# Fitting a helical minibinder to a DUF6916 domain

How does a helix grip a surface that mixes greasy side chains, charges of both signs and exposed backbone? Burying hydrocarbon is generally favorable, but a polar group taken out of water needs a new partner. That is the problem posed by this patch of strands and loops on a DUF6916 domain-containing protein from Mesorhizobium. All structures here are predicted, and the binding verdicts are computed from their interfaces rather than measured.

Target sequence: MASVSDFEQGQTFTIEVGGKQIPLELSAVKPIAASPRLGGGFSLLFRGPRDIALPQATYLFTGTGGTHEIFIVPVAADATGRLYEAVFN

Starting minibinder, 81 residues: MRERVRREMDEAIDEFLEEIKGEVSGGDLKFLKVEFNETADEIVEEKGEEIENSPKAAAETVSKFKKRIRGLYISMLMNAQ

Here is the predicted structure of the unmutated complex.
């Protein structure tokens, strides 16, 4: 079970898609007010490569602290990358 | 055009919250309403110039917004404890 303490802005995670390792940088961690989630709710914003469009799905994120199954939603794209959001409420 | 897009987003938010009303708590609905409105504000702020200058971009923005709020709802459900 993921906790906000498992995530630090600037941290890089990887996911594996079709045998390919894809880096996702955690660009923001936002607390959610009045969340029913034990330990407090939060949302995560990830930045991935511009040339890879990840569909909305659950991926296994691997970081220095271990692995997490996270459902992400594509939310934006710019010249520097693609942004994805995950909500933990 | 920007105002029209925002109104369509508001309508989409209201419709979707009504659609899921019986499936989640009142607290979750309140949270989602805030998040969906913040998302709409961010999109209009980011893409306002494009929306004003292209009816196609305006329509696409509304269509993508409808998909995004459903995705955020699913993310909330899937990442729940």
């Amino acid at each position: 079970m993921a906790s906000v303490s498992d995530f630090e802005q600037g941290q890089t995670f990887t996911i594996e898609v079709g045998g390919k390792q894809i880096p996702l940088e955690l660009s923001a961690v936002k607390p959610i007010a009045a969340s029913p989630r034990l330990g407090g709710g939060f949302s995560l914003l990830f930045r991935g490569p511009r040339d890879i469009a990840l569909p909305q799905a659950t991926y296994l994120f691997t970081g220095t602290g271990g692995t997490h199954e996270i459902f992400i939603v594509p939310v934006a794209a710019d010249a520097t990358g693609r942004l994805y959001e995950a909500v933990f409420n | 055009m920007r105002e029209r897009v925002r109104r369509e987003m508001d309508e989409a938010i209201d419709e979707f919250l009504e659609e899921i009303k019986g499936e989640v708590s009142g607290g979750d609905l309140k949270f989602l309403k805030v998040e969906f409105n913040e998302t709409a504000d961010e999109i209009v702020e980011e893409k306002g110039e494009e929306i004003e200058n292209s009816p196609k971009a305006a329509a696409e923005t509304v269509s993508k917004f409808k998909k995004r709020i459903r995705g955020l709802y699913i993310s909330m459900l899937m990442n729940a404890q």

The binder's second helix lies against target Lys30, Ile32, Val87 and Asn89, while its third runs past target Phe71, Val75, Glu85 and Val87. Every substitution is in the binder, and each variant is compared with the current lead, initially the starting design.

## Leu72→Asn

What happens when Leu72, in the third helix, becomes asparagine? Predicted affinity is lower. The leucine rests against target Glu85, and with asparagine the model cannot place the binder reliably. A polar amide probably makes a poor replacement for that hydrocarbon packing.

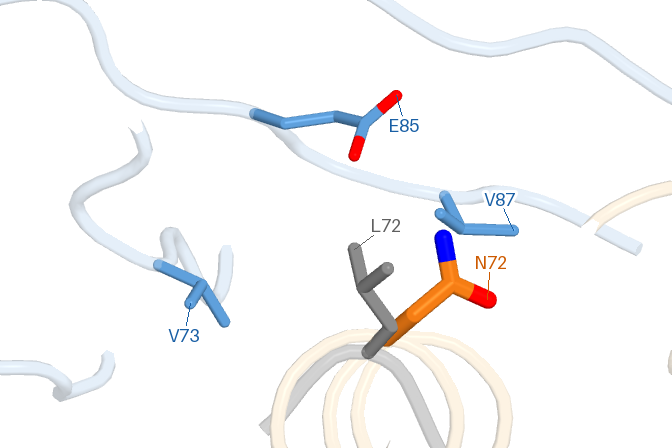
Leu72→Asn, with the old side chain gray, the new one orange, and target Val73, Glu85 and Val87 blue. These views use one predicted model apiece and draw its polar contacts as dashes; the discussion ignores those that don't recur across predictions.

## Gly71→Gln

Is there room for glutamine at neighboring Gly71? This variant is predicted to bind worse. Glycine only grazes target Gln56, Phe71 and Val73, and the glutamine version has no dependable docking arrangement. The absence of a side chain may be what lets the helix approach closely.

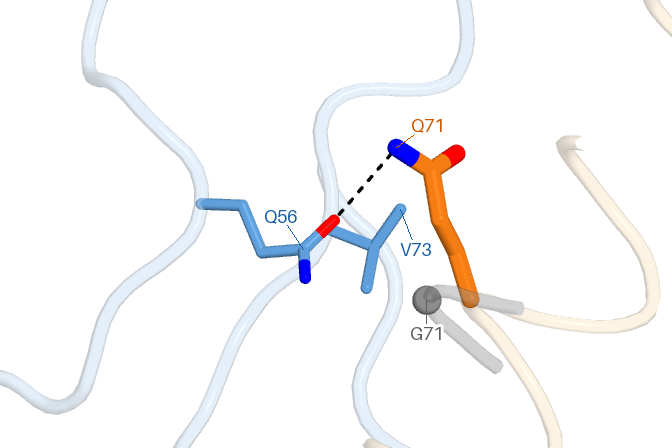
Gly71→Gln beside target Gln56 and Val73.

## Ser75→Leu and Gln81→Glu

What if Ser75 becomes leucine and the terminal Gln81 becomes glutamate? The pair is expected to hurt badly. Ser75 hydrogen-bonds to the backbone of target Phe71 and Val87, while Gln81 leans on target Met1 and Arg37. No convincing complex emerges afterward. Leucine's inability to replace the hydroxyl is a plausible cause, though the substitutions cannot be judged separately.

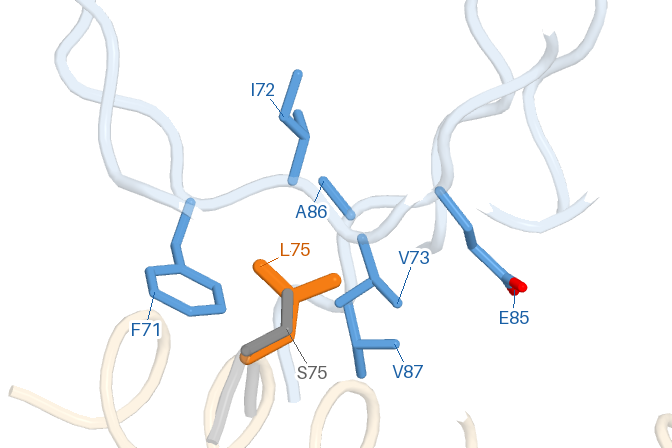
Ser75→Leu, overlaid on the current lead's pose, with target Phe71, Ala86 and Val87.

## Arg68→Val

Can valine stand in for Arg68 on the third helix? By the model, this variant is far less likely to bind. Arginine lies against target Val75, hydrogen-bonds to its backbone and forms a salt bridge with target Glu85. Valine has neither the reach nor the charge, which may explain why the binder's position becomes uncertain.

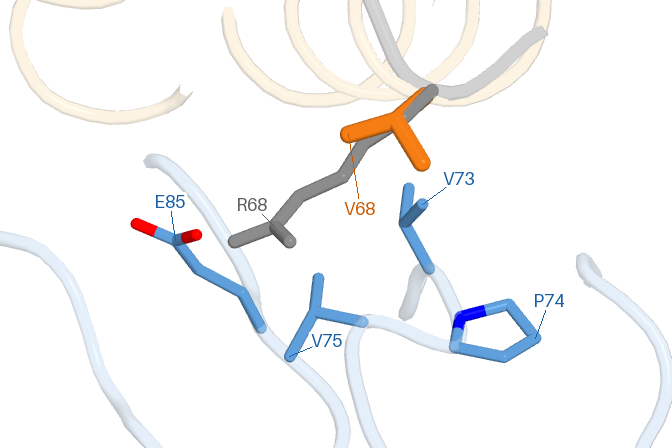
Arg68→Val, superimposed on the current lead's pose, near target Val75 and Glu85.

## Gly71→Leu and Gln81→Trp

How about more hydrophobic bulk, with leucine at Gly71 and tryptophan at Gln81? Predicted affinity is much lower. The light touch of Gly71 and the packing of Gln81 on target Met1 and Arg37 give way to an unreliable placement. Crowding at position 71 would fit the earlier glutamine result, but the tryptophan could also contribute.

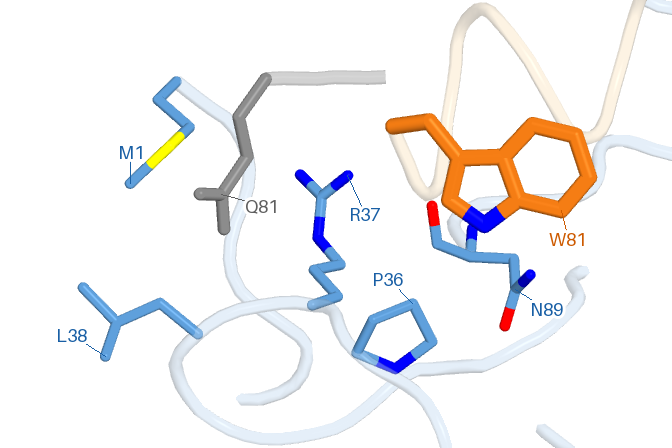
Gln81→Trp, overlaid on the current lead's pose, with target Met1, Pro36 and Arg37.

## Glu35→Gln

What does it do to turn Glu35, in the second helix, into glutamine? The variant is predicted to bind far better. Glutamate forms a salt bridge with target Lys30 but also sits near the negative target Glu85. Glutamine instead settles against target Ile32 and Val87, so removing the charge probably relieves repulsion and eases burial.

Elsewhere, binder Phe31 gains contact with target Ser35 and Gly41, and binder Glu42 replaces Glu38 as a partner for target Lys30. Binder Arg68 loses its hydrogen bond to the target backbone, and binder Ser75 its packing on target Phe71. This variant becomes the current lead.

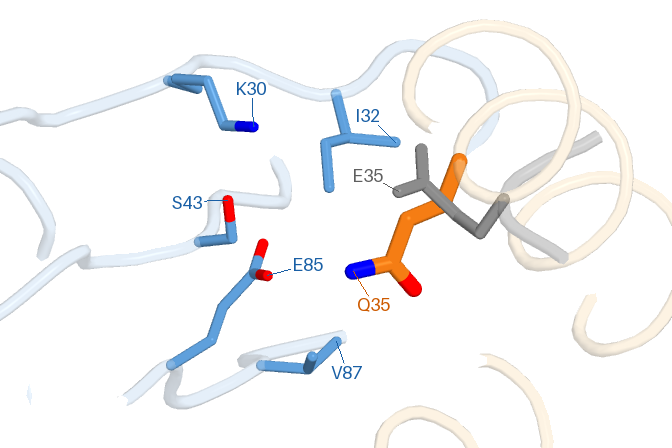
Glu35→Gln among target Lys30, Ile32, Glu85 and Val87.

## Val34→Leu

Does one extra carbon matter, with leucine in place of Val34? It is expected to hurt a great deal. Valine sits against target Ile32, whereas leucine merely brushes target Ala33. Binder Phe31 also loses target Ser35 and Gly41, and binder Gln35 loses target Val87, suggesting that the different shape unsettles this stretch of helix.

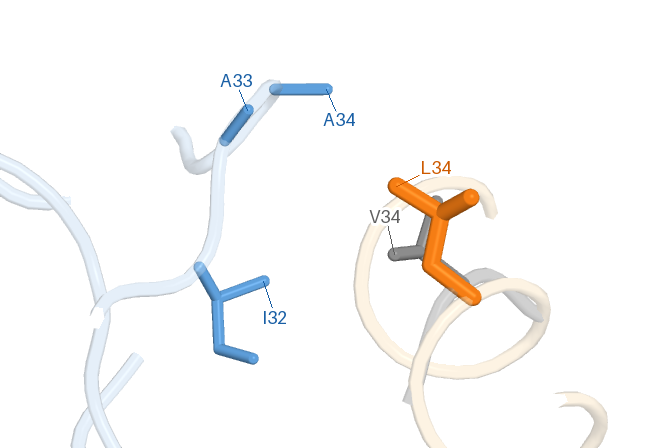
Val34→Leu next to target Ile32, Ala33 and Ala34.

## Lys30→Val and Asn79→Gly

Suppose the binder's Lys30 becomes valine and its Asn79 becomes glycine: what follows? Binding is much less likely in the model, which finds no trustworthy arrangement. The lysine hardly reaches target Ala34, but Asn79 hydrogen-bonds to the backbone of target Phe71 and Val87 and nestles against Phe71 and Phe88. Trading that amide for helix-loosening glycine is the likelier cause, although neither substitution is tested alone.

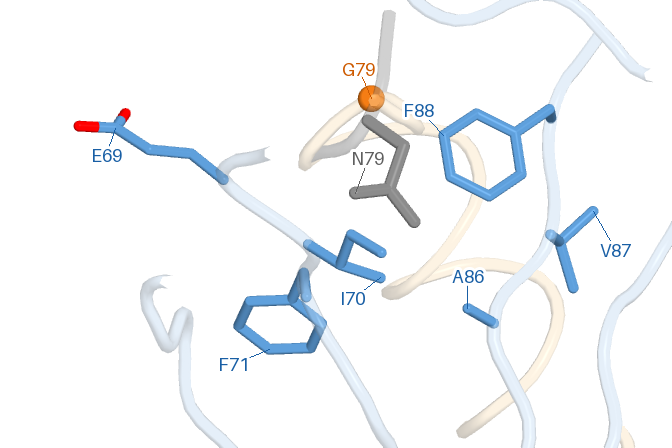
Asn79→Gly, superimposed on the current lead's pose, with target Phe71, Val87 and Phe88.

## Ser75→Ala and Met76→Phe

What about alanine at Ser75 together with phenylalanine at Met76? Predicted affinity falls sharply. In the current lead, serine bonds to the backbone of target Phe71 and Val87, and methionine covers target Val87 and Asn89. The variant cannot be docked with confidence. The missing hydroxyl, the bulky ring or both could be responsible.

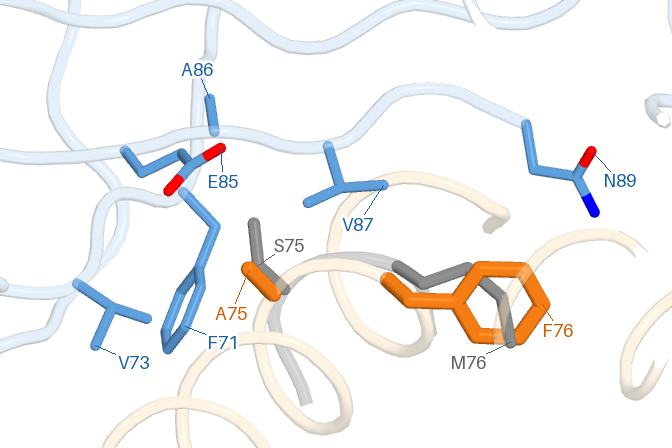
Ser75→Ala and Met76→Phe facing target Phe71, Val87 and Asn89.

## Phe31→His

Can one ring replace another, histidine for Phe31? The variant is predicted to bind far worse. From the second helix, phenylalanine spans target Ile32, Ser35, Gly41, Val87 and Asn89. Histidine leaves the binding geometry unresolved, perhaps because a smaller, more polar ring fills this space poorly and costs more to take out of water.

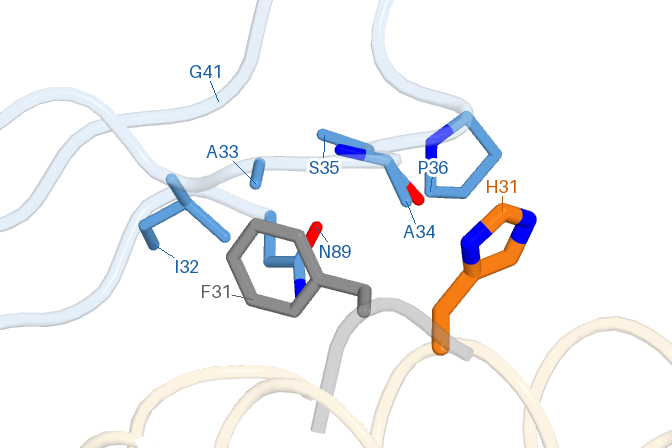
Phe31→His with target Ile32, Ser35, Gly41 and Asn89.

## Phe31→Leu

And if Phe31 becomes leucine, which is nonpolar? Predicted affinity is again much lower. The ring's broad contact with the target's loops and strand gives way to no dependable fit. Taken with histidine, this suggests that the position needs phenylalanine's size and flat shape as well as its hydrophobicity.

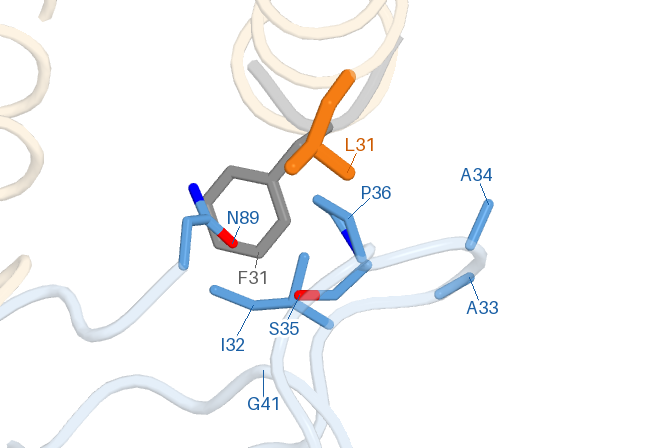
Phe31→Leu with target Ile32, Ser35, Gly41 and Asn89.

## Gln35→Leu and Ile74→Gln

What comes of opposite shifts in polarity, leucine for Gln35 and glutamine for Ile74? Together they are expected to help. The partners stay the same: position 35 touches target Ile32 and Val87, and position 74 touches target Phe71. Leucine may suit its nonpolar neighbors better, but the contacts do not reveal which substitution matters. Both are carried into the current lead.

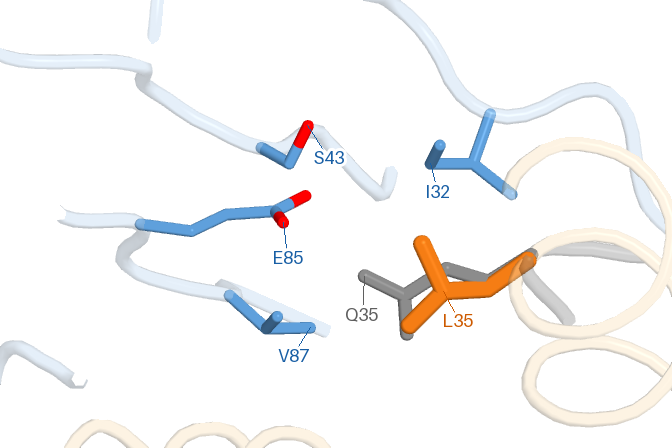
Gln35→Leu near target Ile32, Glu85 and Val87.

## Gln74→Arg and Met76→Phe

How does the binder fare with arginine at Gln74 and phenylalanine at Met76? It is predicted to bind worse. Arginine keeps the contact with target Phe71 and adds packing and a hydrogen bond to target Gln56. Phenylalanine, like methionine, meets target Val87 and Asn89. These contacts do not explain the decline, though Phe76 has now appeared in two unfavorable pairs.

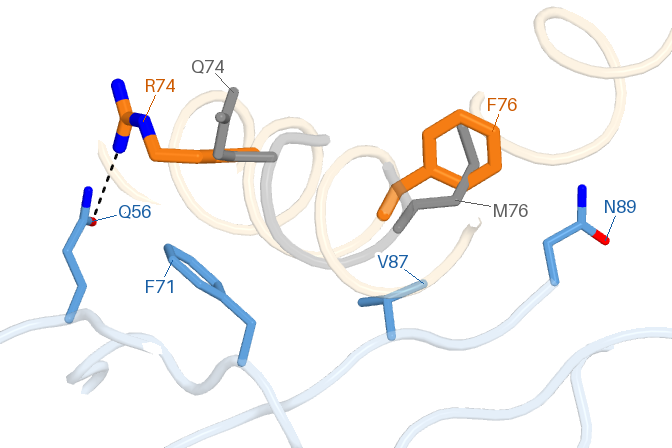
Gln74→Arg and Met76→Phe with target Gln56, Phe71, Val87 and Asn89.

## Met76→Ala

What if Met76 shrinks to alanine? Predicted affinity is higher. Alanine still touches target Val87 but gives up target Asn89, and binder Asn79 gains a backbone hydrogen bond to target Arg37. A small, helix-favoring residue may let the end of the helix seat more comfortably, which would also fit the phenylalanine results. Ala76 joins the current lead.

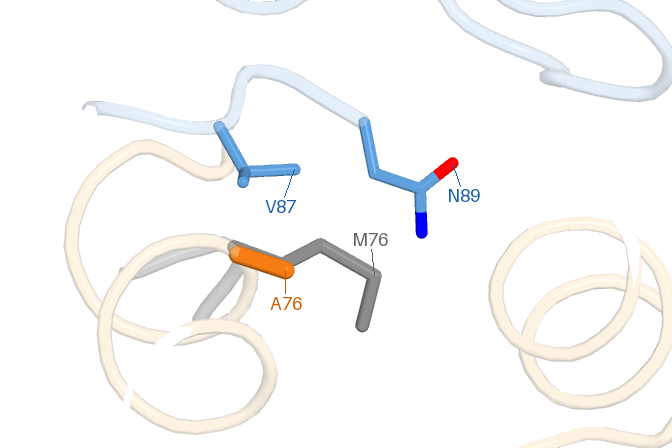
Met76→Ala beside target Val87 and Asn89.

## Lys67→Arg

Does exchanging Lys67 for arginine make a difference? Predicted binding is essentially unchanged. Neither side chain keeps a consistent contact with the target from this spot on the third helix, and the charge is conserved. The current lead retains lysine.

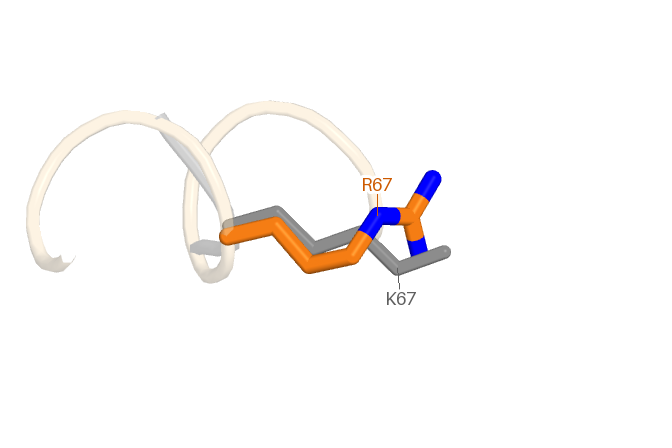
Lys67→Arg, with no target residue near enough to draw.

## Thr39→Glu

What would glutamate do in place of Thr39, on the second helix? It makes binding less likely, by the model. Threonine has no lasting target contact, while glutamate pairs with target Lys30 and approaches target Glu85. Binder Arg68 loses its salt bridge to that Glu85, although it regains its hydrogen bond to the backbone of target Val75. As at position 35, placing an acid near the target's acid appears to cost more than the lysine repays.

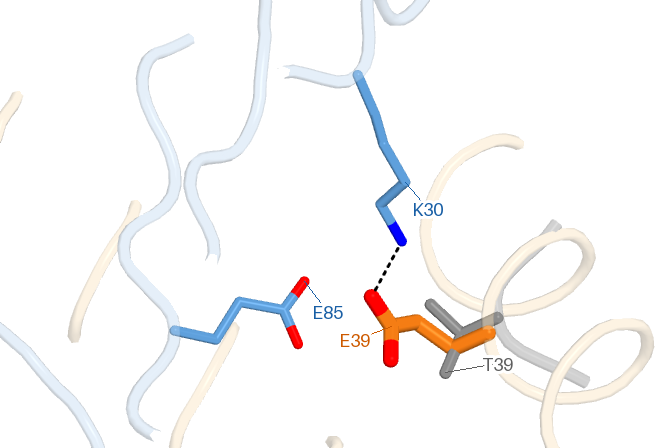
Thr39→Glu with target Lys30 and Glu85.

## Phe31→Tyr and Glu38→Tyr

What is the effect of tyrosine at both Phe31 and Glu38? The combination is expected to hurt severely. Tyr31 keeps phenylalanine's partners and adds target Pro36 and Gly41, and Tyr38 rests on target Lys30, which glutamate only skimmed. However, hydrogen bonds from binder Asp28 to target Asn89 and from binder Asn79 to target Arg37 disappear, as does the contact of binder Val34 with target Ile32. Accommodating either tyrosine may displace the surrounding interface.

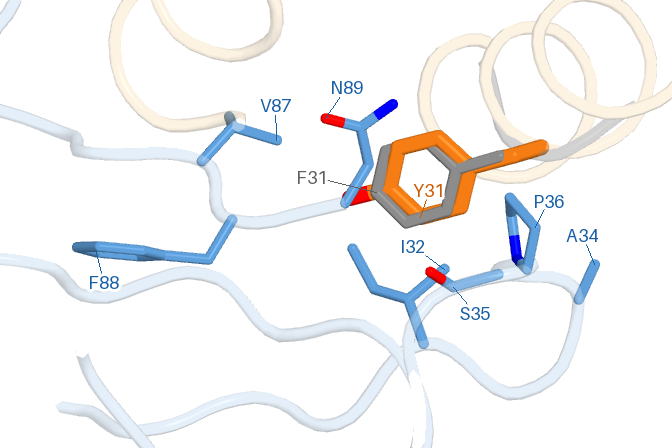
Phe31→Tyr among target Ile32, Ser35, Pro36, Val87 and Asn89.

## Lys30→Gln and Phe31→Leu

How does the current lead respond to glutamine at its Lys30 plus leucine at Phe31? The variant is predicted to bind much worse. Position 30 loses its faint touch on target Ala34. Leu31 holds target Ile32, Ser35 and Asn89 but misses Ala34 and Val87, and binder Asn79 loses its backbone bond to target Arg37. Leucine is the probable cause, given its effect alone on an earlier lead.

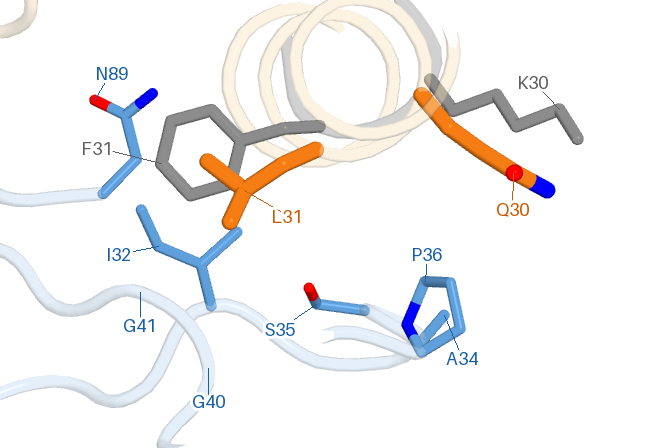
Lys30→Gln and Phe31→Leu near target Ile32, Ala34, Ser35 and Asn89.

## Glu42→Tyr

What happens if Glu42 becomes tyrosine? Predicted affinity stays about level. Glutamate forms a salt bridge from the second helix to target Lys30, while tyrosine finds no regular partner. That bridge seems to contribute little, as is common for ion pairs exposed to water. The current lead keeps glutamate.

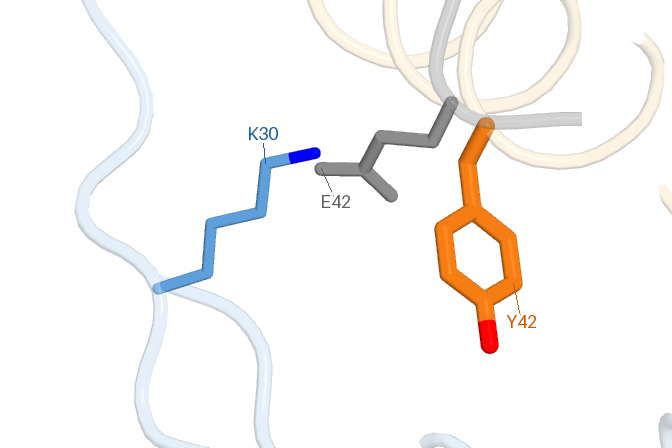
Glu42→Tyr with target Lys30.

## Glu35→Leu, Ile74→Gln and Met76→Ala together

The best design overall differs from the start by these three substitutions and is predicted to bind far better, with a confidently modelled interface.

Final sequence: MRERVRREMDEAIDEFLEEIKGEVSGGDLKFLKVLFNETADEIVEEKGEEIENSPKAAAETVSKFKKRIRGLYQSALMNAQ

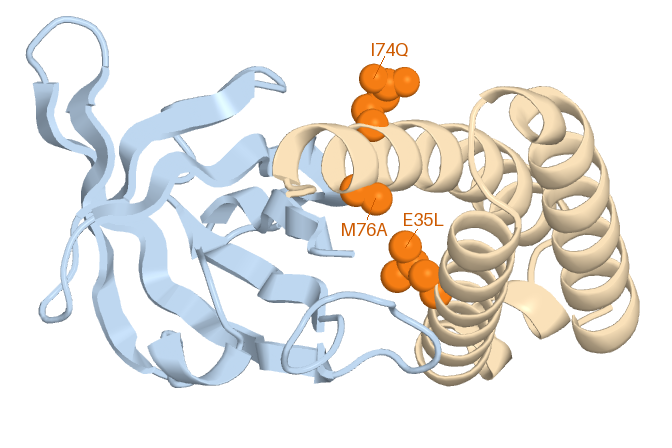
The whole final complex, with the target pale blue, the binder pale orange and the side chains of binder Leu35, Gln74 and Ala76 as orange spheres.

So what does this target want from a binder? On the second helix, the predictions favor a closely fitted nonpolar cluster over target Ile32 and Val87: phenylalanine at 31, valine at 34 and an uncharged residue, leucine or glutamine, at 35. Binder Asp28 borders the cluster with a hydrogen bond to target Asn89.

On the third helix, they favor Arg68 reaching target Val75 and Glu85, hydrophobic Leu72, and minimal bulk at Gly71 and Ala76. The small polar side chains of Ser75 and Asn79 bond to the target backbone and appear worth keeping, although each is changed only alongside another residue. Binder Gln74 and Met78 lie against target Phe71.

The predictions argue against acids near target Glu85, even when they can pair with target Lys30, against replacing binder Phe31, and against enlarging binder positions 34, 71 and 76. Binder positions 42 and 67 tolerate the substitutions tried. Across this site, the modelled gains seem to come from matching size and charge to the surface, and an added contact is no guarantee of higher predicted affinity.